Engineer: The target is an HTH cro/C1-type domain-containing protein from Pseudomonadota: MTSRNLRLFGLHLAWLRKQRGWSQETLSLESGLSRSYLSGIESGKRNLALANICRLAETLAVPTPEMLDFSRHDASQLQVEQSRAPFGNRQRAAIEATVRHMAELTEPELNLVAAVARALAGKGSFRPSLTHATNAAPDAVGDNKD

The starting antibody Fv is: VH: QVQLQESGPGLVKPSETLSLTCTVSGFSVSDYFLHWVRQAPGKGLEWLGVIFGDGFTLYNTPFTSRLTISVDTSKNQFSLKLSSVTAADTAVYYCARQSGTEIDHWGQGTLVTVSS VL: EIVLTQSPDFQSVTPKEKVTITCRASQSVRKYLHWYQQKPDQSPKLLIKHTSELASGIPSRFSGSGSGTDFTLTINSLEAEDAATYYCQQALPLPYTFGQGTKLEIK

The two are predicted to dock like this:
Amino acid sequence: MTSRNLRLFGLHLAWLRKQRGWSQETLSLESGLSRSYLSGIESGKRNLALANICRLAETLAVPTPEMLDFSRHDASQLQVEQSRAPFGNRQRAAIEATVRHMAELTEPELNLVAAVARALAGKGSFRPSLTHATNAAPDAVGDNKD
Amino acid sequence: QVQLQESGPGLVKPSETLSLTCTVSGFSVSDYFLHWVRQAPGKGLEWLGVIFGDGFTLYNTPFTSRLTISVDTSKNQFSLKLSSVTAADTAVYYCARQSGTEIDHWGQGTLVTVSS
Amino acid sequence: EIVLTQSPDFQSVTPKEKVTITCRASQSVRKYLHWYQQKPDQSPKLLIKHTSELASGIPSRFSGSGSGTDFTLTINSLEAEDAATYYCQQALPLPYTFGQGTKLEIK
Repeated sequence: MTSRNLRLFGLHLAWLRKQRGWSQETLSLESGLSRSYLSGIESGKRNLALANICRLAETLAVPTPEMLDFSRHDASQLQVEQSRAPFGNRQRAAIEATVRHMAELTEPELNLVAAVARALAGKGSFRPSLTHATNAAPDAVGDNKD
Repeated sequence: QVQLQESGPGLVKPSETLSLTCTVSGFSVSDYFLHWVRQAPGKGLEWLGVIFGDGFTLYNTPFTSRLTISVDTSKNQFSLKLSSVTAADTAVYYCARQSGTEIDHWGQGTLVTVSS
Repeated sequence: EIVLTQSPDFQSVTPKEKVTITCRASQSVRKYLHWYQQKPDQSPKLLIKHTSELASGIPSRFSGSGSGTDFTLTINSLEAEDAATYYCQQALPLPYTFGQGTKLEIK
């Protein structure tokens, strides 16, 4: 049974690799991991040990915590998890800039930003029922531990 | 034998779209990261963007609003479109193939002049 | 974006002399620095990959060294055909970037 986290990690690994301009073959050569092992990871069909996550991080010159930051490809965009590819670099840059400013906001200001974001995400035409329009994903995938 | 060859109009009017095609032989466009790089007369090399056969693209920051790179696997070609050109876009445009982490083959380059 | 700064911008060199060109990166690119040679009116040609690995067909008078942020291209005994512009290029993250170039001329 493939966990959702293995699928998301596989998508994230492919994205990180492509940010270097690397094919799976290039990542295989640079990491010393087999092409079939990497293909299995990227397709979400293979679990991997922490040691290999750290090896991939070092090979890609990515801080180790970023290897596990795969939720930003899908979990912050609940509708996206069903069918969409990860954000392009332009949209990702805009999201990251917005998040940086949020640490400077008070709780009422953060609630206002959240309300505006929810309204805009609700297709723009549905303004009056903003307060409870969340599409939170089910959390049943959290039991798939190695 | 690996070969890349740029083609397209050598003269483009300001505000119009520059359009180039790279025709490759000796390899499939779907198997490699493929780049566009340009060089203004008397200046250095400027990286524009990259495409991979699955449709992945990444553009250099100044060009993200104007640049489109696409691939046509049936013709073994990839293309560049740069909209809203000005005289600053006058350059020799190169297509190039990445093997491993390095660019190992370059096209011969094509001069595109932006002038009224 | 990773900025690569080459030194010198220009050098006029006597044949048979040793030539050194430097490339400094604004942040570490580890080993992922490549060198290209561009002769007048020609396309760039891969010279050295991964800091120090000679590309196929490149004469052994060329060598590369360095790591992280500081890199050097050396031509141990300059030949007339080495008159060209030399570029470093980083390939750690996209967008890839090039140094501004170093032009070598023969005295």

Analyst: Nothing here is measured in a lab: the structures are predicted, and each effect is judged by the model's score for the interface.

Engineer: Numbering each chain sequentially, with H: for heavy, L: for light and no prefix for the target, what do H:p.Gly100His in CDR-H3 and L:p.Leu92Phe in CDR-L3 do together?

Analyst: The pair is superior by the score and becomes the baseline. H:Gly100 only grazes the target, whereas H:His100 packs against Leu29 and makes a backbone hydrogen bond to Thr26. L:Phe92 keeps leucine's contact with Ala61 and adds Trp22. The added packing may outweigh lost light-chain hydrogen bonds to Gln19 and Arg20, but this trial cannot separate the edits.

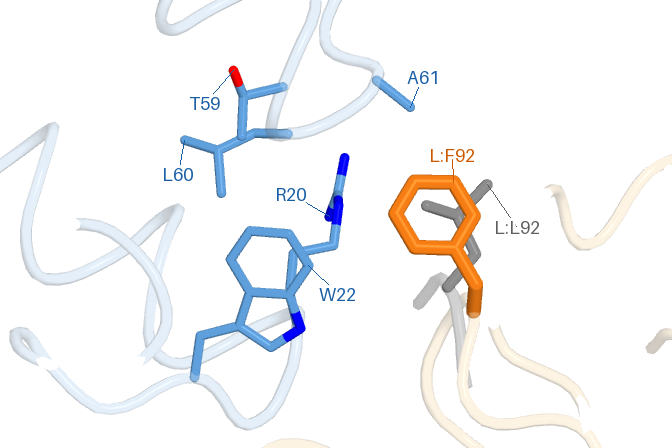
L:p.Leu92Phe is shown with the old side chain gray, the new one orange, and target residues including Trp22 and Ala61 blue. In every panel, a dashed line is a polar contact in that particular model; a bond that most other predictions lack is treated as absent in the text.

Engineer: What about H:p.Phe56Gly in CDR-H2?

Analyst: It is predicted to be tolerated, and the baseline stays. The ring's contacts with Lys18 and Gln19 vanish, but H:Phe52 now meets Lys18 and L:Leu94 regains its backbone bond to Gln19, perhaps compensating.

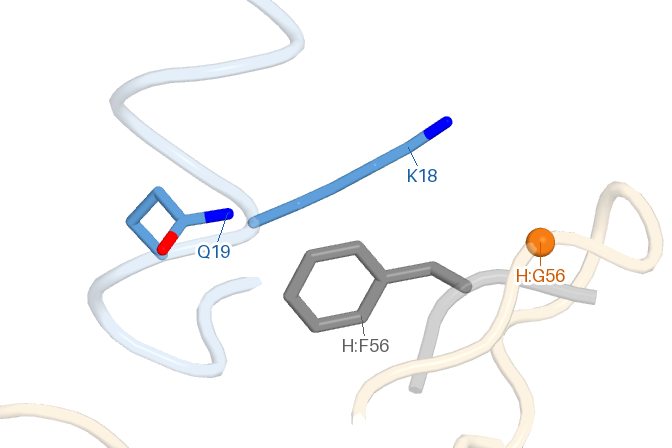
H:p.Phe56Gly is shown with Lys18 and Gln19.

Engineer: And H:p.Phe56Asp at the same position?

Analyst: That is predicted to strengthen binding and is carried forward. Aspartate trades ring packing for a salt bridge to Lys18, which already pairs with H:Asp54, while H:Leu58 gains contact with Gln19. Since merely removing the ring is neutral, the negative charge probably supplies the benefit.

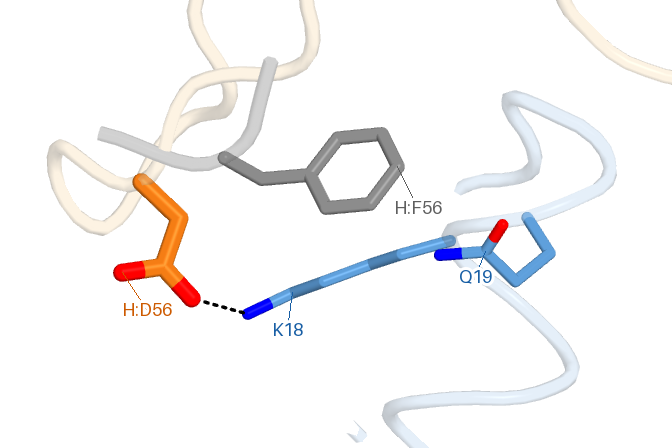
H:p.Phe56Asp is shown with Lys18 and Gln19.

Engineer: How does H:p.Phe52Asp, in that same loop, fare?

Analyst: It is far inferior by the score. A salt bridge replaces packing against Lys18, but the binder shifts and loses contacts with Gln19 and Arg20. A third acid may crowd the loop with negative charge while removing a supporting ring.

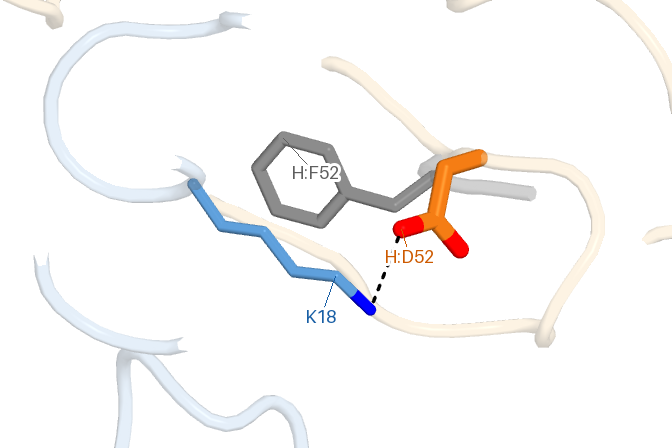
H:p.Phe52Asp appears beside Lys18, with the old binder overlaid on the new pose.

Engineer: What does H:p.Leu58Asp do, further along CDR-H2?

Analyst: It is predicted to weaken binding greatly. Leucine rests against Gln19, which aspartate hardly reaches. Lost nonpolar surface and repulsion from nearby acids could both contribute.

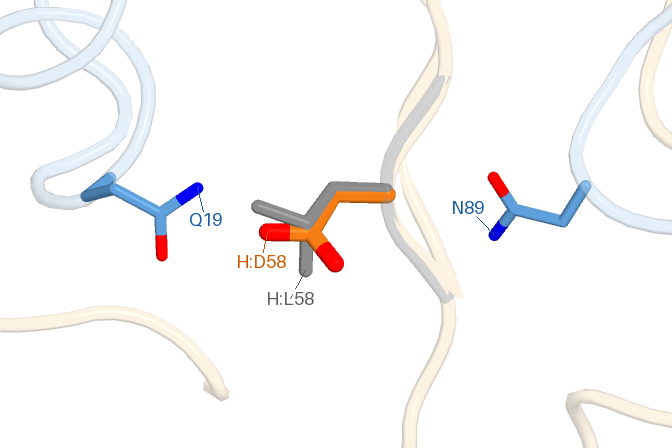
H:p.Leu58Asp appears in an overlay with Gln19 and Asn89.

Engineer: Back in CDR-H3, what about H:p.His100Arg?

Analyst: The edit is predicted to be highly damaging. In this baseline, histidine lies against Thr26, Leu29 and Glu30 and hydrogen-bonds to Glu30. Arginine keeps the backbone bond and Leu29 contact and forms a salt bridge with Glu30, but packs less, and the pose moves. Fit seems to matter more than charge here.

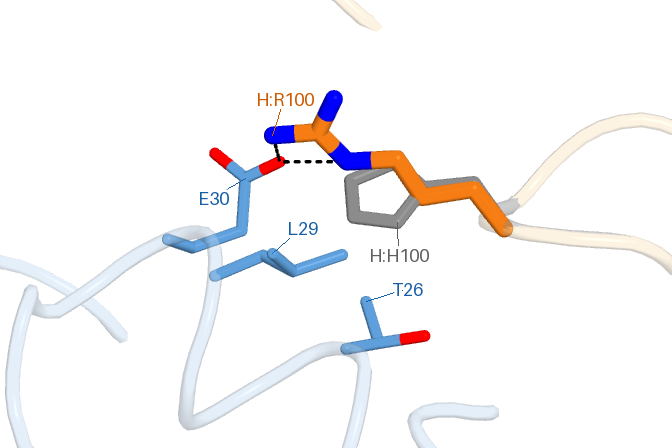
H:p.His100Arg appears in an overlay with Thr26, Leu29 and Glu30.

Engineer: And H:p.Asp56Gln combined with H:p.His100Thr?

Analyst: By the score, that pair is far inferior. The model cannot place the binder reliably, so the new contacts are unknown. The edits remove both a charge facing Lys18 and the ring facing Glu30, and neither can be blamed alone.

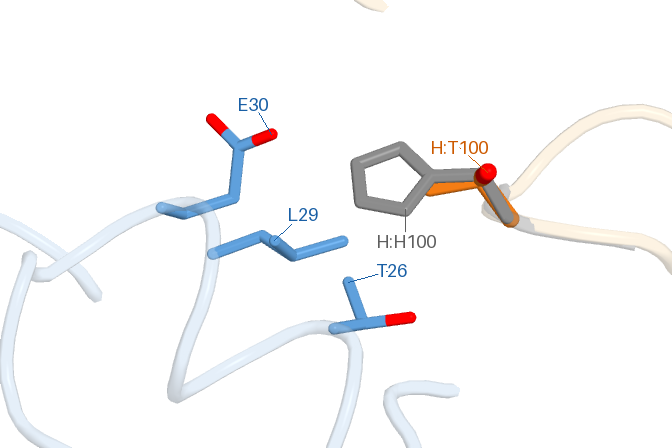
H:p.His100Thr is laid onto the earlier design's pose beside Thr26, Leu29 and Glu30.

Engineer: What happens with H:p.Phe33Asn in CDR-H1?

Analyst: It is predicted to be advantageous and joins the baseline. Phenylalanine covers Gly21, Trp22 and Ser23, whereas asparagine hydrogen-bonds to the Gly21 backbone. H:Phe52 also reaches Gly21, and H:Asp56 and H:Leu58 pack against Lys18, the leucine leaving Gln19. A small amide may suit this target loop's backbone and let its neighbours settle closer.

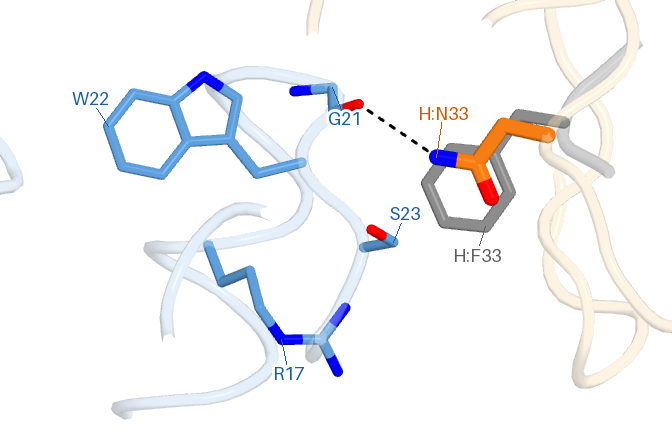
H:p.Phe33Asn is shown with Arg17, Gly21, Trp22 and Ser23.

Engineer: What does the reversion H:p.His100Gly do?

Analyst: It is predicted to weaken binding. The backbone bond to Thr26 survives, but the side-chain packing and Glu30 hydrogen bond disappear, and the binder shifts. This suggests that histidine contributes by itself, at least in this baseline.

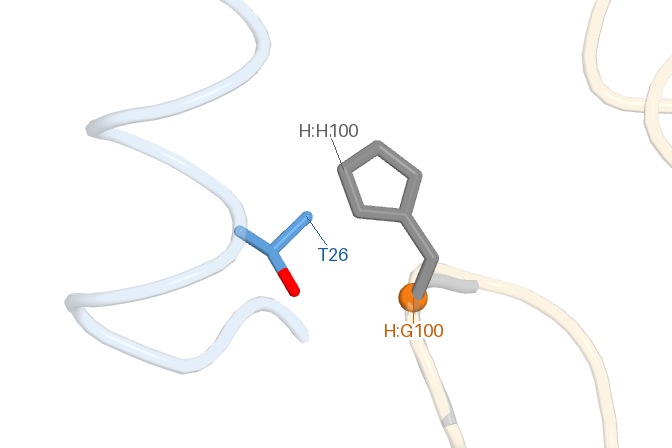
H:p.His100Gly appears in an overlay with Thr26.

Engineer: In CDR-L3, how do L:p.Pro93Glu and L:p.Leu94Gln fare together?

Analyst: They are inferior by the score. Glutamate largely loses proline's contact with Arg20, while glutamine keeps leucine's contacts with Gln19 and Gly21. In the altered pose, L:Phe92 leaves Trp22, though new hydrogen bonds to Arg20 form. The contacts do not settle which edit is responsible.

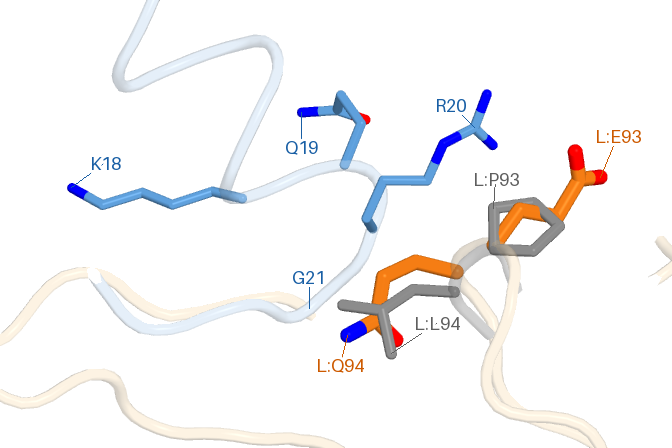
L:p.Pro93Glu and L:p.Leu94Gln appear in an overlay with Lys18 through Gly21.

Engineer: And L:p.Pro93Tyr alone?

Analyst: It is about level by the score and is not adopted. Tyrosine keeps contact with Arg20 and adds Gln19. The pose shifts and L:Phe92 again leaves Trp22, so that loss alone probably does not explain the previous trial.

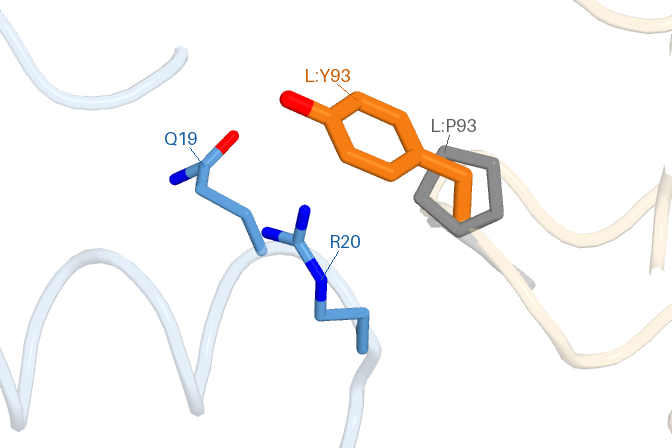
L:p.Pro93Tyr appears in an overlay with Gln19 and Arg20.

Engineer: What about L:p.Lys31Arg in CDR-L1?

Analyst: The swap is predicted to be tolerated, leaving the baseline unchanged. Both residues form a salt bridge with Glu30, so either positive side chain seems to serve.

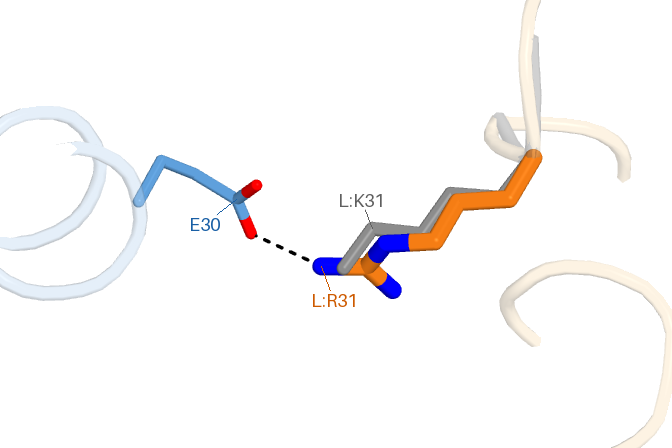
L:p.Lys31Arg appears in an overlay with Glu30.

Engineer: What if H:p.Phe52Asp is paired with L:p.Leu94Tyr?

Analyst: Together they are predicted to weaken binding sharply. Aspartate exchanges packing against Lys18 and Gly21 for a Lys18 salt bridge. Tyrosine keeps the backbone bond to Gln19, but its packing moves from Gln19 to Arg20. The binder shifts and H:Leu58 leaves Lys18, a disturbance either edit could cause.

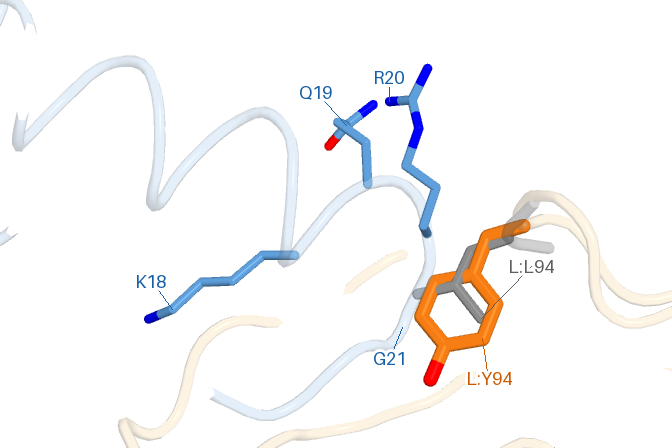
L:p.Leu94Tyr is shown with Lys18 through Gly21.

Engineer: How does H:p.Asp54Gln in CDR-H2 fare?

Analyst: It is predicted to be damaging. The salt bridge to Lys18 goes, and neutral glutamine only brushes Arg17 and Lys18. H:Asp56 apparently cannot cover for the missing acid.

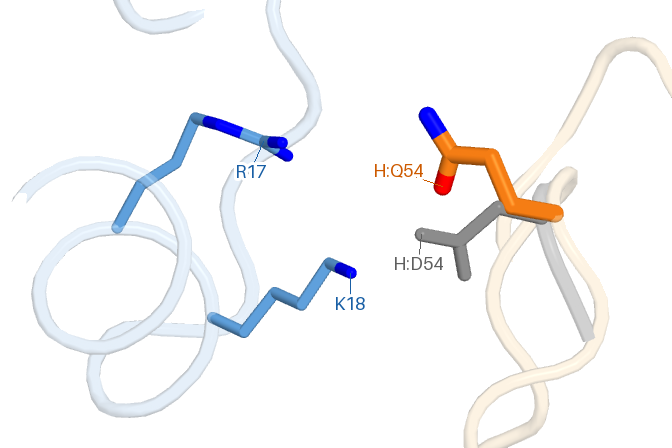
H:p.Asp54Gln appears in an overlay with Arg17 and Lys18.

Engineer: And H:p.Ser99Gly in CDR-H3?

Analyst: Predicted binding is essentially unchanged, so serine stays. Both residues only skim Thr26, suggesting the hydroxyl contributes little.

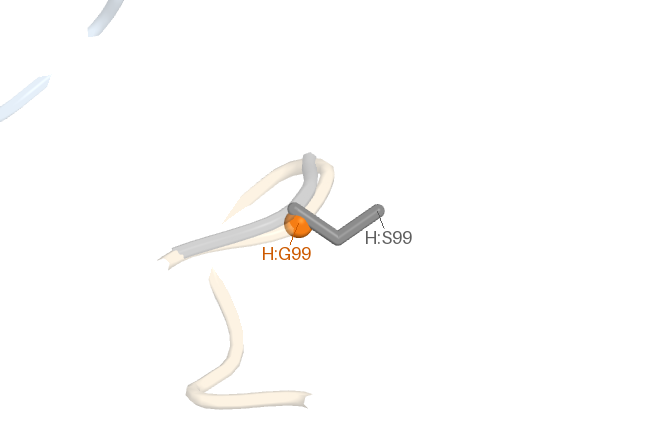
H:p.Ser99Gly appears in an overlay, with no target residue near enough to draw.

Engineer: What does H:p.Phe52Asp do alone on this baseline?

Analyst: It is inferior by the score. Aspartate both packs and pairs with Lys18, but loses Gly21, and CDR-L3 loses its backbone bond to Gln19. The drop is smaller than with L:p.Leu94Tyr included, suggesting that tyrosine adds its own cost.

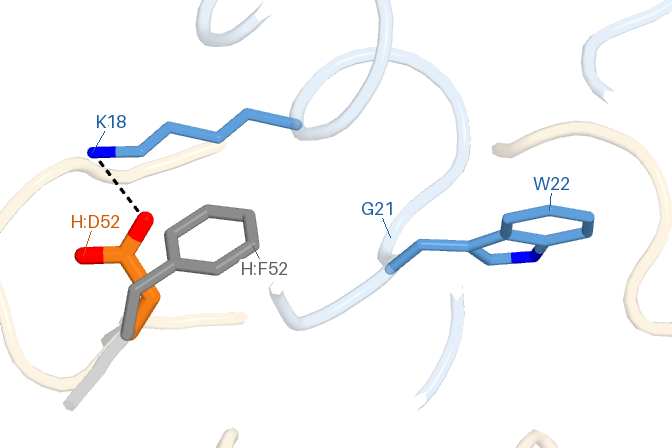
H:p.Phe52Asp is shown with Lys18, Gly21 and Trp22.

Engineer: What about L:p.Leu94Trp in CDR-L3?

Analyst: It is predicted to be severely damaging. Leucine fits against Gln19 and Gly21, whereas tryptophan yields no dependable placement of the binder. The ring may be too bulky, though there are no reliable contacts to confirm that.

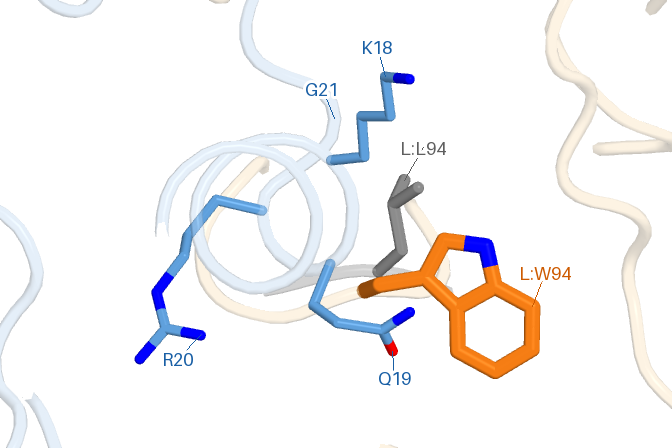
L:p.Leu94Trp is shown with Lys18 through Gly21.

Engineer: Which design is best overall?

Analyst: The one carrying H:p.Phe33Asn, H:p.Phe56Asp, H:p.Gly100His and L:p.Leu92Phe. It is far superior to the start by the score, with a confidently predicted interface: VH: QVQLQESGPGLVKPSETLSLTCTVSGFSVSDYNLHWVRQAPGKGLEWLGVIFGDGDTLYNTPFTSRLTISVDTSKNQFSLKLSSVTAADTAVYYCARQSHTEIDHWGQGTLVTVSS VL: EIVLTQSPDFQSVTPKEKVTITCRASQSVRKYLHWYQQKPDQSPKLLIKHTSELASGIPSRFSGSGSGTDFTLTINSLEAEDAATYYCQQAFPLPYTFGQGTKLEIK

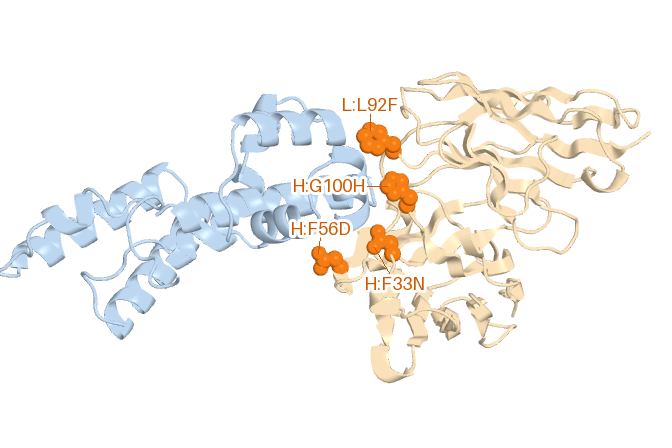
The final complex shows the target pale blue, the binder pale orange, and side chains that differ from the start as orange spheres.

Engineer: What does this target want from a binder?

Analyst: The predictions favor surrounding Lys18 with two acids, H:Asp54 and H:Asp56, and two hydrophobic residues, H:Phe52 and H:Leu58. They favor a small amide, H:Asn33, at the Gly21 backbone, and the ring of H:His100 against Thr26, Leu29 and Glu30. Lysine or arginine at L:31 pairs with Glu30, and L:Leu94 lies along Gln19 and Gly21.

L:Phe92 covers Arg20, Trp22, Leu60 and Ala61, though its benefit is never isolated. H:Gln98, H:Thr101, L:Arg30 and L:Tyr32 also make modelled contacts but are never varied.

The predictions disfavor aspartate at H:52 or H:58, losing the charge at H:54, arginine or glycine at H:100, and large aromatics at L:94. Here a new salt bridge appears to help only where the packing it replaces is dispensable.